# Designing a minibinder against the glucose-specific EIICBA component

The target is the PTS system glucose-specific EIICBA component from Lactobacillales.

Target sequence: MGMFDFLKKDNKKENNAAAKLFAPANGTVVAIEEVADPVFSQKMMGDGFAVIPTDGKIYSPVTGKIVSVFPTKHAIGIELPNGVEVLLHMGLDTVELNGGPFTNSVVEGDQVTPETLVSTVDLVALEAAGKDSAMVVVFTNMDKVADFTLSGKGQASASAEIGTLTAKA

Starting binder: MKWYKIPKKYKDLEEVEEYIKKRDEHALKVFQKLLKNGFVKLNKDGTLEFGGDSVLIFLYKMKLPTKEFKIIKVK

A model of the two together, with the target as the first chain:
């Protein structure tokens, strides 16, 4: 409550600013700095985290609305109720695969929760193409982010809570 | 790291930045950071090249018409 009691009084109810973050896949949660692509690991796309998946069932890392599904199928944009925008990027350097490994199960406008399957990814196909399978979650409008905490690194089940995010008023 | 370009042509970086700013001011900040750090460049022929997955900023935030989403692997 401490610092955030002040913010609650000024703008919106405290609950509108805060959001929980969830593992998008069964696997290993890592910090964004551990991702093997310097565009992500140097936070050029924003702060975030990733999961190294053990299977190809990919869920929404947040409760929100799907605002984009890339034509190449490898990435999905999600807007949280607090206005933060998340990009779920499936695998590294996967844009060139033109959607082959990805079967997306959401469309723009869909409301999602951490239990919503958003994609089924063929991990065997990614490996055969020489691609890193990291499922990367980044906040693409960091000016809206007041705080981000990754509370759970290591082994996680899909849809498990692994962190929190607070939006600026 | 692989490099990608988008066939759309721009006169100069000022035109690119104005185009981005008109659509998404947060995307402009990300683009400028990418440019400063060598993850994007404007070629002499007016096309943008993006290092690795940085091409996503242009695709995600710009909401270009489908034919402008053609991504060409450079190397």
């Amino acid at each position: 409550m401490g610092m955030f009691d002040f913010l609650k009084k000024d703008n919106k109810k405290e609950n509108n600013a805060a959001a929980k973050l969830f593992a998008p896949a069964n696997g290993t949660v890592v910090a964004i700095e551990e991702v093997a692509d310097p565009v992500f690991s140097q936070k050029m796309m924003g702060d975030g985290f990733a999961v190294i998946p053990t299977d190809g069932k990919i869920y929404s890392p947040v409760t929100g609305k799907i605002v984009s599904v890339f034509p190449t199928k490898h990435a999905i944009g999600i807007e949280l109720p607090n206005g933060v925008e998340v990009l779920l990027h499936m695998g590294l350097d996967t844009v060139e695969l033109n959607g082959g490994p990805f079967t997306n199960s959401v469309v723009e406008g869909d409301q999602v929760t951490p239990e919503t399957l958003v994609s089924t990814v063929d991990l065997v196909a990614l490996e055969a193409a020489g691609k890193d399978s990291a499922m990367v979650v980044v906040f693409t409008n960091m000016d809206k982010v007041a705080d981000f905490t990754l509370s759970g690194k290591g082994q996680a089940s899909a849809s498990a809570e692994i962190g929190t995010l607070t939006a600026k008023a | 790291m692989k490099w990608y370009k988008i066939p759309k042509k721009y006169k100069d970086l000022e035109e690119v930045e104005e185009y981005i700013k008109k659509r998404d001011e947060h995307a402009l900040k990300v683009f400028q950071k990418l440019l400063k750090n060598g993850f994007v460049k404007l070629n002499k022929d007016g096309t943008l090249e993006f290092g690795g997955d940085s091409v996503l900023i242009f695709l995600y935030k710009m909401k270009l018409p489908t034919k402008e989403f053609k991504i060409i692997k450079v190397k």

All structures and effects described here come from computer predictions and comparisons between them, not from measurement.

## Round 1

Does Y4E/L59V improve on the starting binder, our first reference?

Result: The variant underperforms in silico and is dropped. Binder Y4, on the first strand, hydrogen-bonds to target D93 and touches V95. Glutamate loses both interactions and sits near target E96, which probably repels it. Binder position 59 still touches target F70.

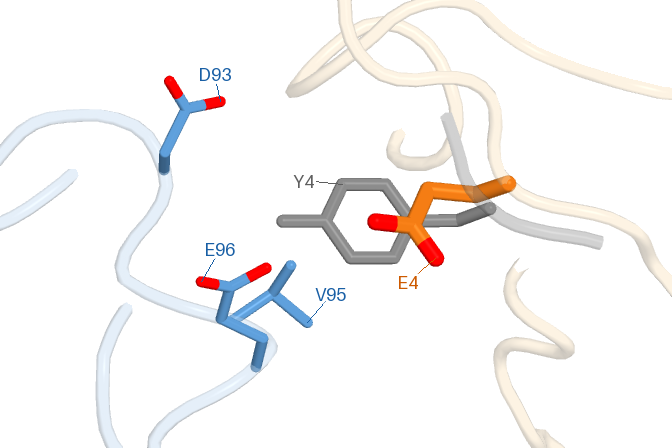
Y4E near target D93, V95 and E96, with the old side chain gray, the new one orange and target residues blue. The close-ups each come from a single predicted structure, whose polar contacts are dashed; the description keeps to bonds found in a majority of the models.

## Round 2

What happens with K2T/K33R?

Result: Predicted binding is much stronger, and this becomes the reference. T2 trades a salt bridge with target E96 for hydrogen bonds to D93, one through the backbone, and removes a positive charge near target K131. In helix 2, R33 hydrogen-bonds to the target backbone at M44, whereas lysine reached K43. The binder also shifts, and either substitution could be responsible.

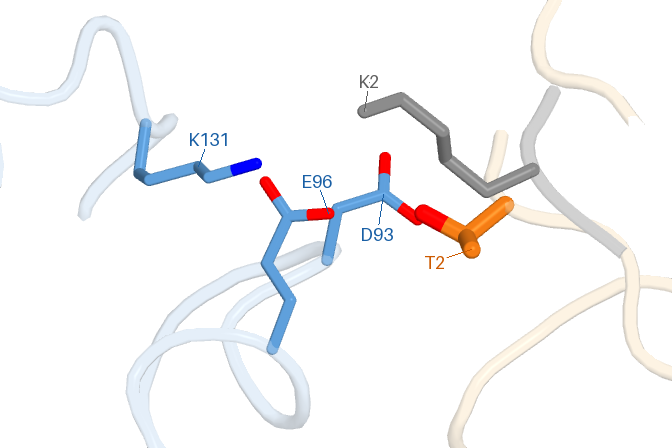
K2T beside target D93, E96 and K131.

## Round 3

How does I57R/F69H fare?

Result: It brings a large predicted loss, so the reference stays. I57, in helix 3, rests against target F70, H74, A75 and L87, a mostly nonpolar patch that probably suits a charge poorly. Loop residue F69 only grazes target V95. Neither replacement holds a contact, and the binder sits differently.

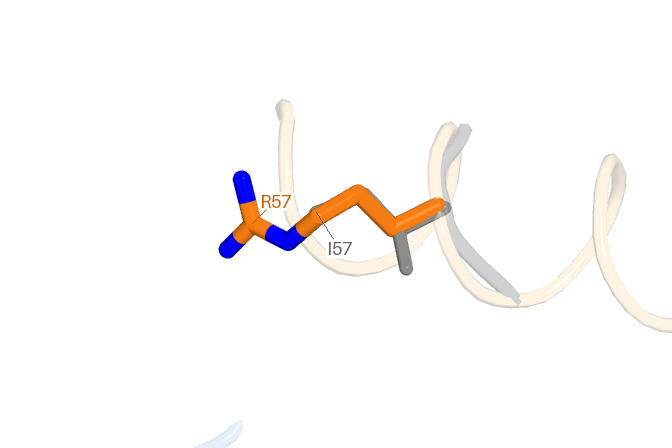
I57R, with the old binder laid onto the new pose and no target residue close enough to draw.

## Round 4

What does R33Y/D53H do?

Result: The variant is far less likely to bind, by the model, and is discarded. In the reference, R33 bonds to target M44, while D53 in helix 3 hydrogen-bonds to the target backbone at D93, T94 and V95. Histidine may fit poorly in place of that compact carboxylate, but the variant cannot be placed reliably, so its contacts are unknown.

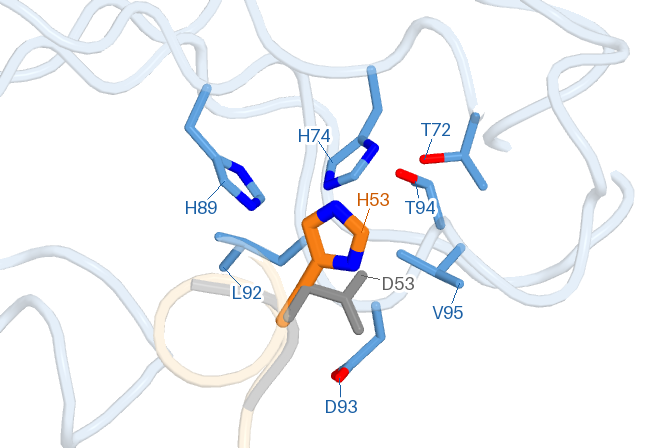
D53H laid onto the earlier pose, near target H74, H89, D93, T94 and V95.

## Round 5

Does L56V/F58M, in helix 3, make a difference?

Result: Predicted binding is about the same, and the reference is kept. As the binder shifts, position 56 moves from target V95 to F70, H74 and H89, while position 58 loses its faint touch on target M45. Gains and losses may cancel.

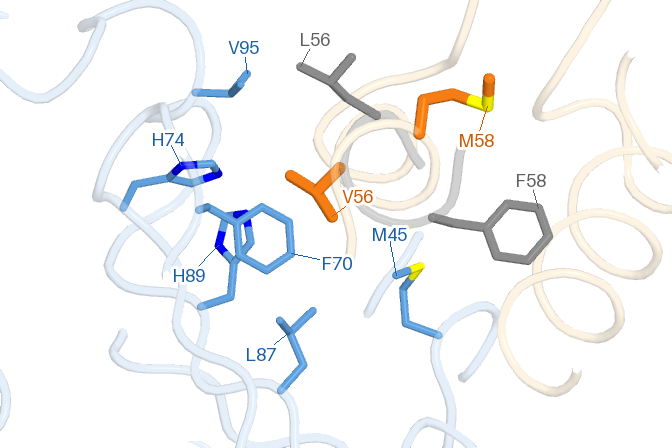
L56V/F58M among target M45, F70, H74, H89 and V95.

## Round 6

What follows from H26L/R33V, which makes helix 2 more hydrophobic?

Result: The pair is predicted to impair binding severely and is not kept. L26 touches target N141 but lacks histidine's hydrogen bond to D143. V33 still meets target M44 but cannot bond to its backbone. Losing these polar links may explain why the binder shifts.

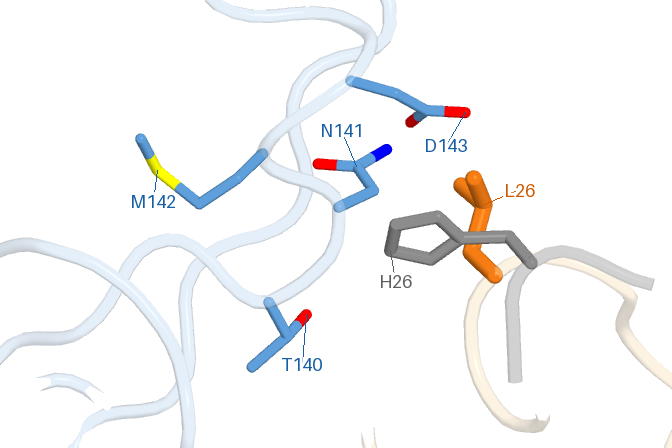
H26L beside target T140, N141, M142 and D143.

## Round 7

How does S54I/Y60V compare with the reference?

Result: It underperforms badly in silico and is set aside. I54 adds target V39 to serine's contacts with F40 and M45, while V60 keeps target F70 but loses P71. Crowding at binder position 54 or loss of the ring at 60 could be the cause.

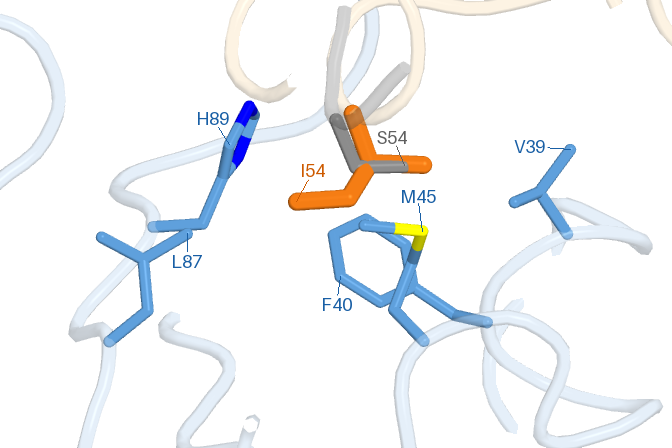
S54I near target V39, F40 and M45.

## Round 8

What is the effect of L28G/I57Y?

Result: This variant outperforms the reference in silico and replaces it. Y57 keeps isoleucine's contacts with target F70, A75 and L87 and adds a hydrogen bond to S68. A ring tipped with a hydroxyl seems to suit this nonpolar patch with its polar edge. Binder position 28 has no lasting contact either way, though an indirect contribution is possible.

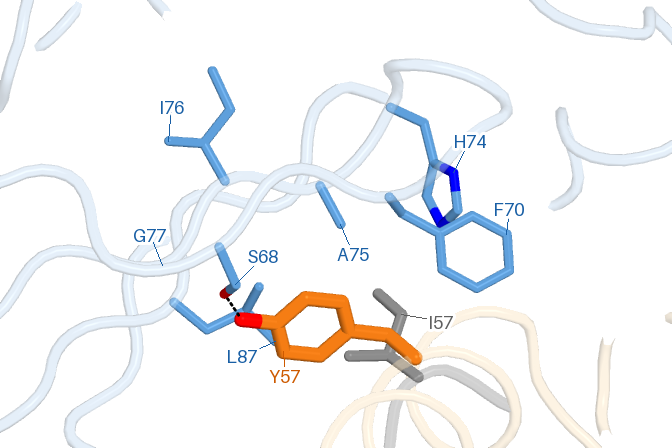
I57Y among target S68, F70, A75 and L87.

## Round 9

Does replacing glycines through G46S/G52S matter?

Result: There is a predicted gain, and both serines join the reference. S52, in the loop before helix 3, hydrogen-bonds to target D37 and touches V39, where glycine held no contact. S46 does not engage the target, so S52 is the likelier contributor, although neither is tested alone. Binder T2 also gains a hydrogen bond to target E96.

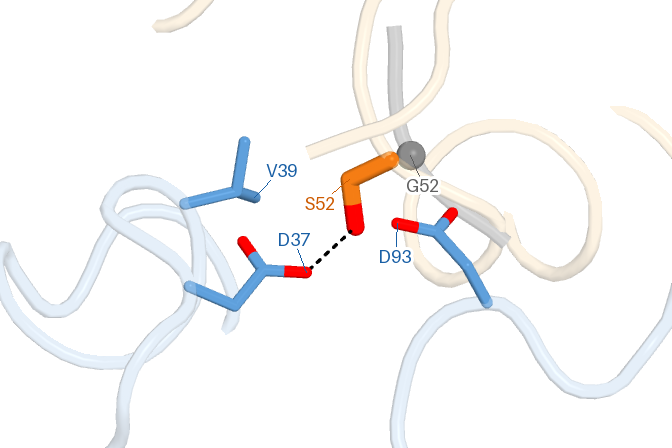
G52S near target D37, V39 and D93.

## Round 10

What if S54W/Y57V redistributes bulk along helix 3?

Result: Predicted binding is much weaker, and the reference stands. W54 reaches beyond target F40 and M45 to V39, L87, V138 and T140. V57 keeps its nonpolar neighbors but loses the hydrogen bond to target S68. The wider contact apparently fails to compensate, or the tryptophan itself crowds the interface.

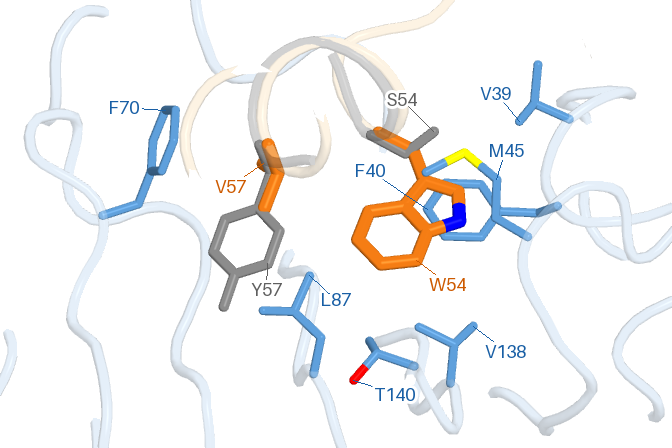
S54W/Y57V against target V39, F40, M45, F70, L87, V138 and T140.

## Round 11

How does the binder respond to R33Y/S54N?

Result: By the model, it is far less likely to bind, so neither substitution is kept. Y33 lies against target M44 without arginine's bond to the backbone. N54 keeps target F40 but exchanges M45 for V39, and its larger polar group may be costly to bury there.

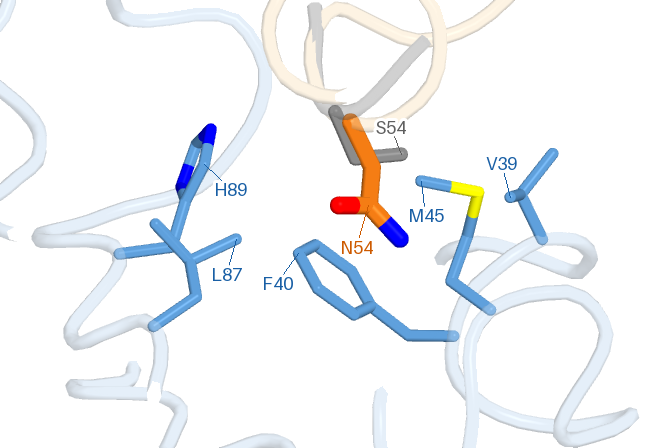
S54N beside target V39, F40 and M45.

## Round 12

Does H26Y/L34I help or hurt?

Result: A large predicted loss leaves the reference unchanged. Y26 adds target T140 and M142 to histidine's contacts with N141 and D143, while I34 keeps target M44 but loses M45. Binder T2 also loses hydrogen bonds to target D93 and E96, suggesting that reshaping helix 2 disturbs the first strand's fit.

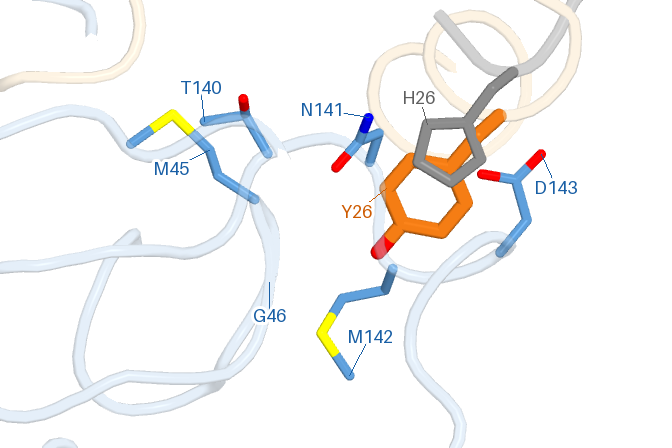
H26Y alongside target T140, N141, M142 and D143.

## Round 13

What comes of V30F/V55A, enlarging one valine and shrinking another?

Result: The variant strongly underperforms in silico and is dropped. F30 presses against target V39, M44 and M45, where valine only brushed the methionines. A55 no longer reaches target V39, and binder T2 lets go of target E96. Either the added bulk or the gap could be to blame.

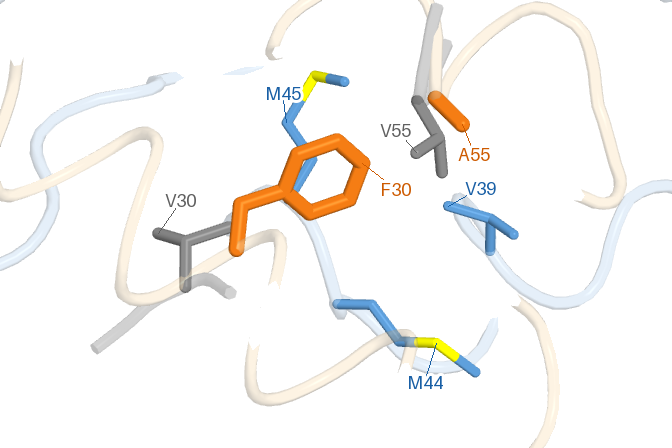
V30F/V55A near target V39, M44 and M45.

## Round 14

Where does R33Y/Y57L lead?

Result: It is predicted to impair binding greatly, and the reference holds. Y33 loses touch with target M44. L57 meets target M45 instead of S68, F70, A75 and L87. Both positions give up hydrogen bonds as well as packing, which plausibly accounts for the loss.

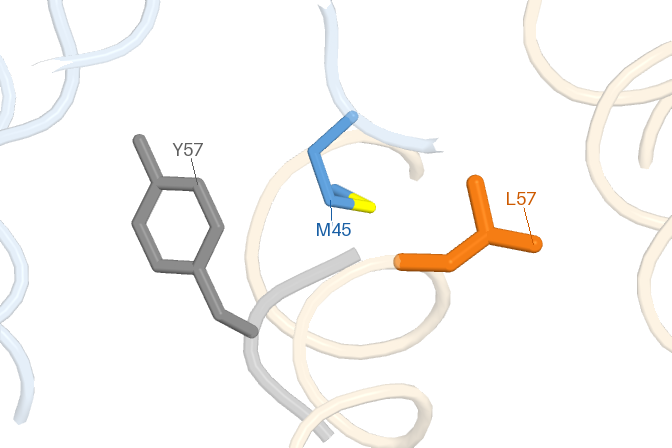
Y57L near target M45, with the old binder laid onto the new pose.

## Round 15

What happens when R33K/Y57I restores two starting residues?

Result: Predicted binding is far weaker, so R33 and Y57 stay. K33 still touches target M44, and I57 covers target F70, H74, A75 and L87. The hydrogen bonds to the target's M44 backbone and S68 vanish, however, suggesting that packing alone is not enough at one or both sites.

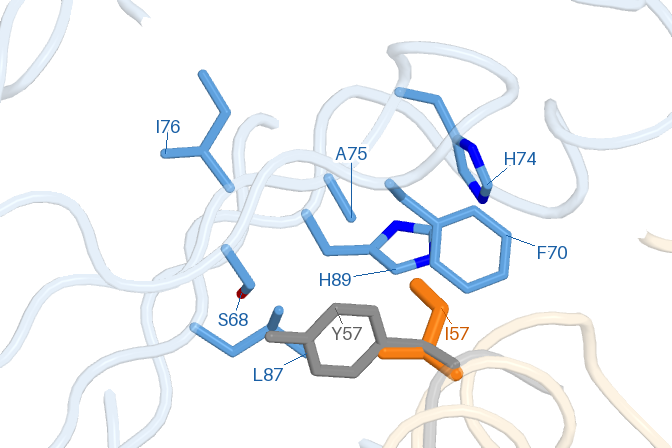
Y57I among target S68, F70, H74, A75 and L87.

## Round 16

How does V55A/I71N perform?

Result: It shows a large predicted loss and is not carried forward. A55 again falls short of target V39, and N71, on strand 4, loses isoleucine's contact with target E96. Binder T2 and Y4 also lose their hydrogen bonds to that glutamate, so I71 may help seat the strands.

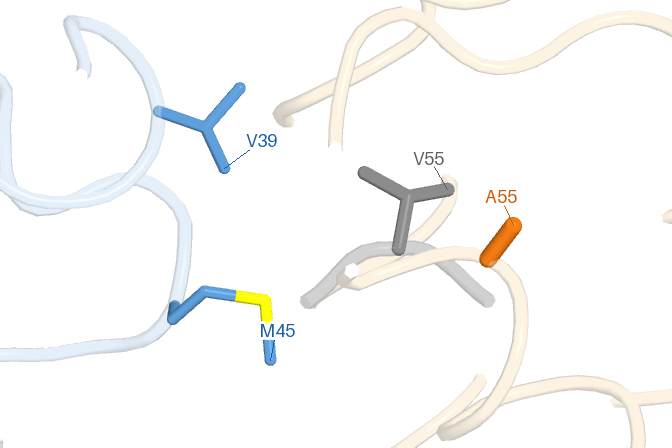
V55A beside target V39 and M45.

## Round 17

What does replacing leucines through L34R/L56Y do?

Result: The model makes this variant much less likely to bind, and the reference remains. L34 lies against target M44 and M45, and L56 against target F70 and V95. Charge or extra bulk may disrupt these nonpolar contacts, but no dependable arrangement emerges to show how.

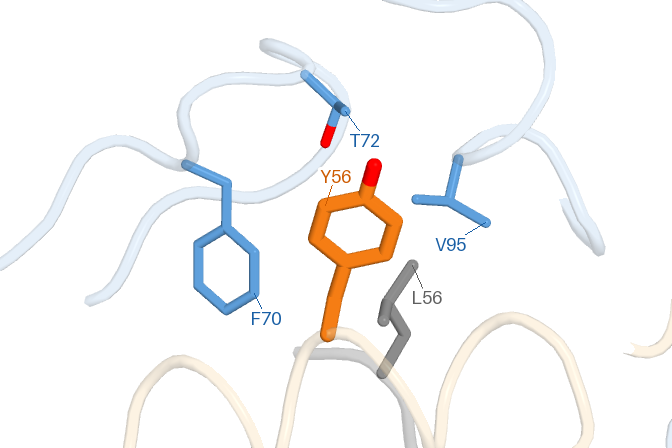
L56Y near target F70, T72 and V95.

## What this target wants from a binder

The best design comes from round 9 and carries K2T/L28G/K33R/G46S/G52S/I57Y. Its interface is confidently modelled, and its predicted binding is far stronger than the starting binder's.

Final binder: MTWYKIPKKYKDLEEVEEYIKKRDEHAGKVFQRLLKNGFVKLNKDSTLEFGSDSVLYFLYKMKLPTKEFKIIKVK

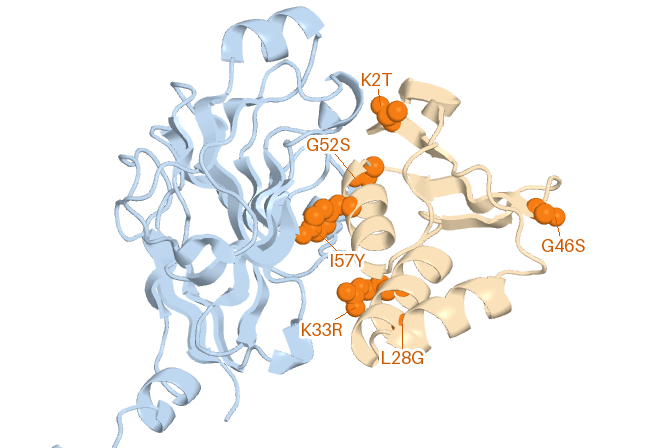
The final complex, with the target pale blue, the binder pale orange and side chains that differ from the start as orange spheres.

Because the substitutions come in pairs, preferences at single positions are inferences. In and just before helix 3, the predictions favor small polar residues: S52 bonding to target D37, D53 bonding to target H74, H89 and the D93–V95 backbone, and S54 against target F40 and M45. They also favor V55 against target V39, an aliphatic residue at 56, and tyrosines at 57 and 60 around target F70, with Y57 reaching target S68.

In helix 2, they favor H26 near target D143, R33 bonding to the target's M44 backbone, and L34 against target M44 and M45. On the strands, they favor hydroxyl-bearing T2 and Y4 facing target D93 and E96, with nonpolar I71 nearby.

The predictions argue against an acid at binder position 4, arginine at 34 or 57, larger residues at 54, alanine at 55, and trading hydrogen bonds for packing alone.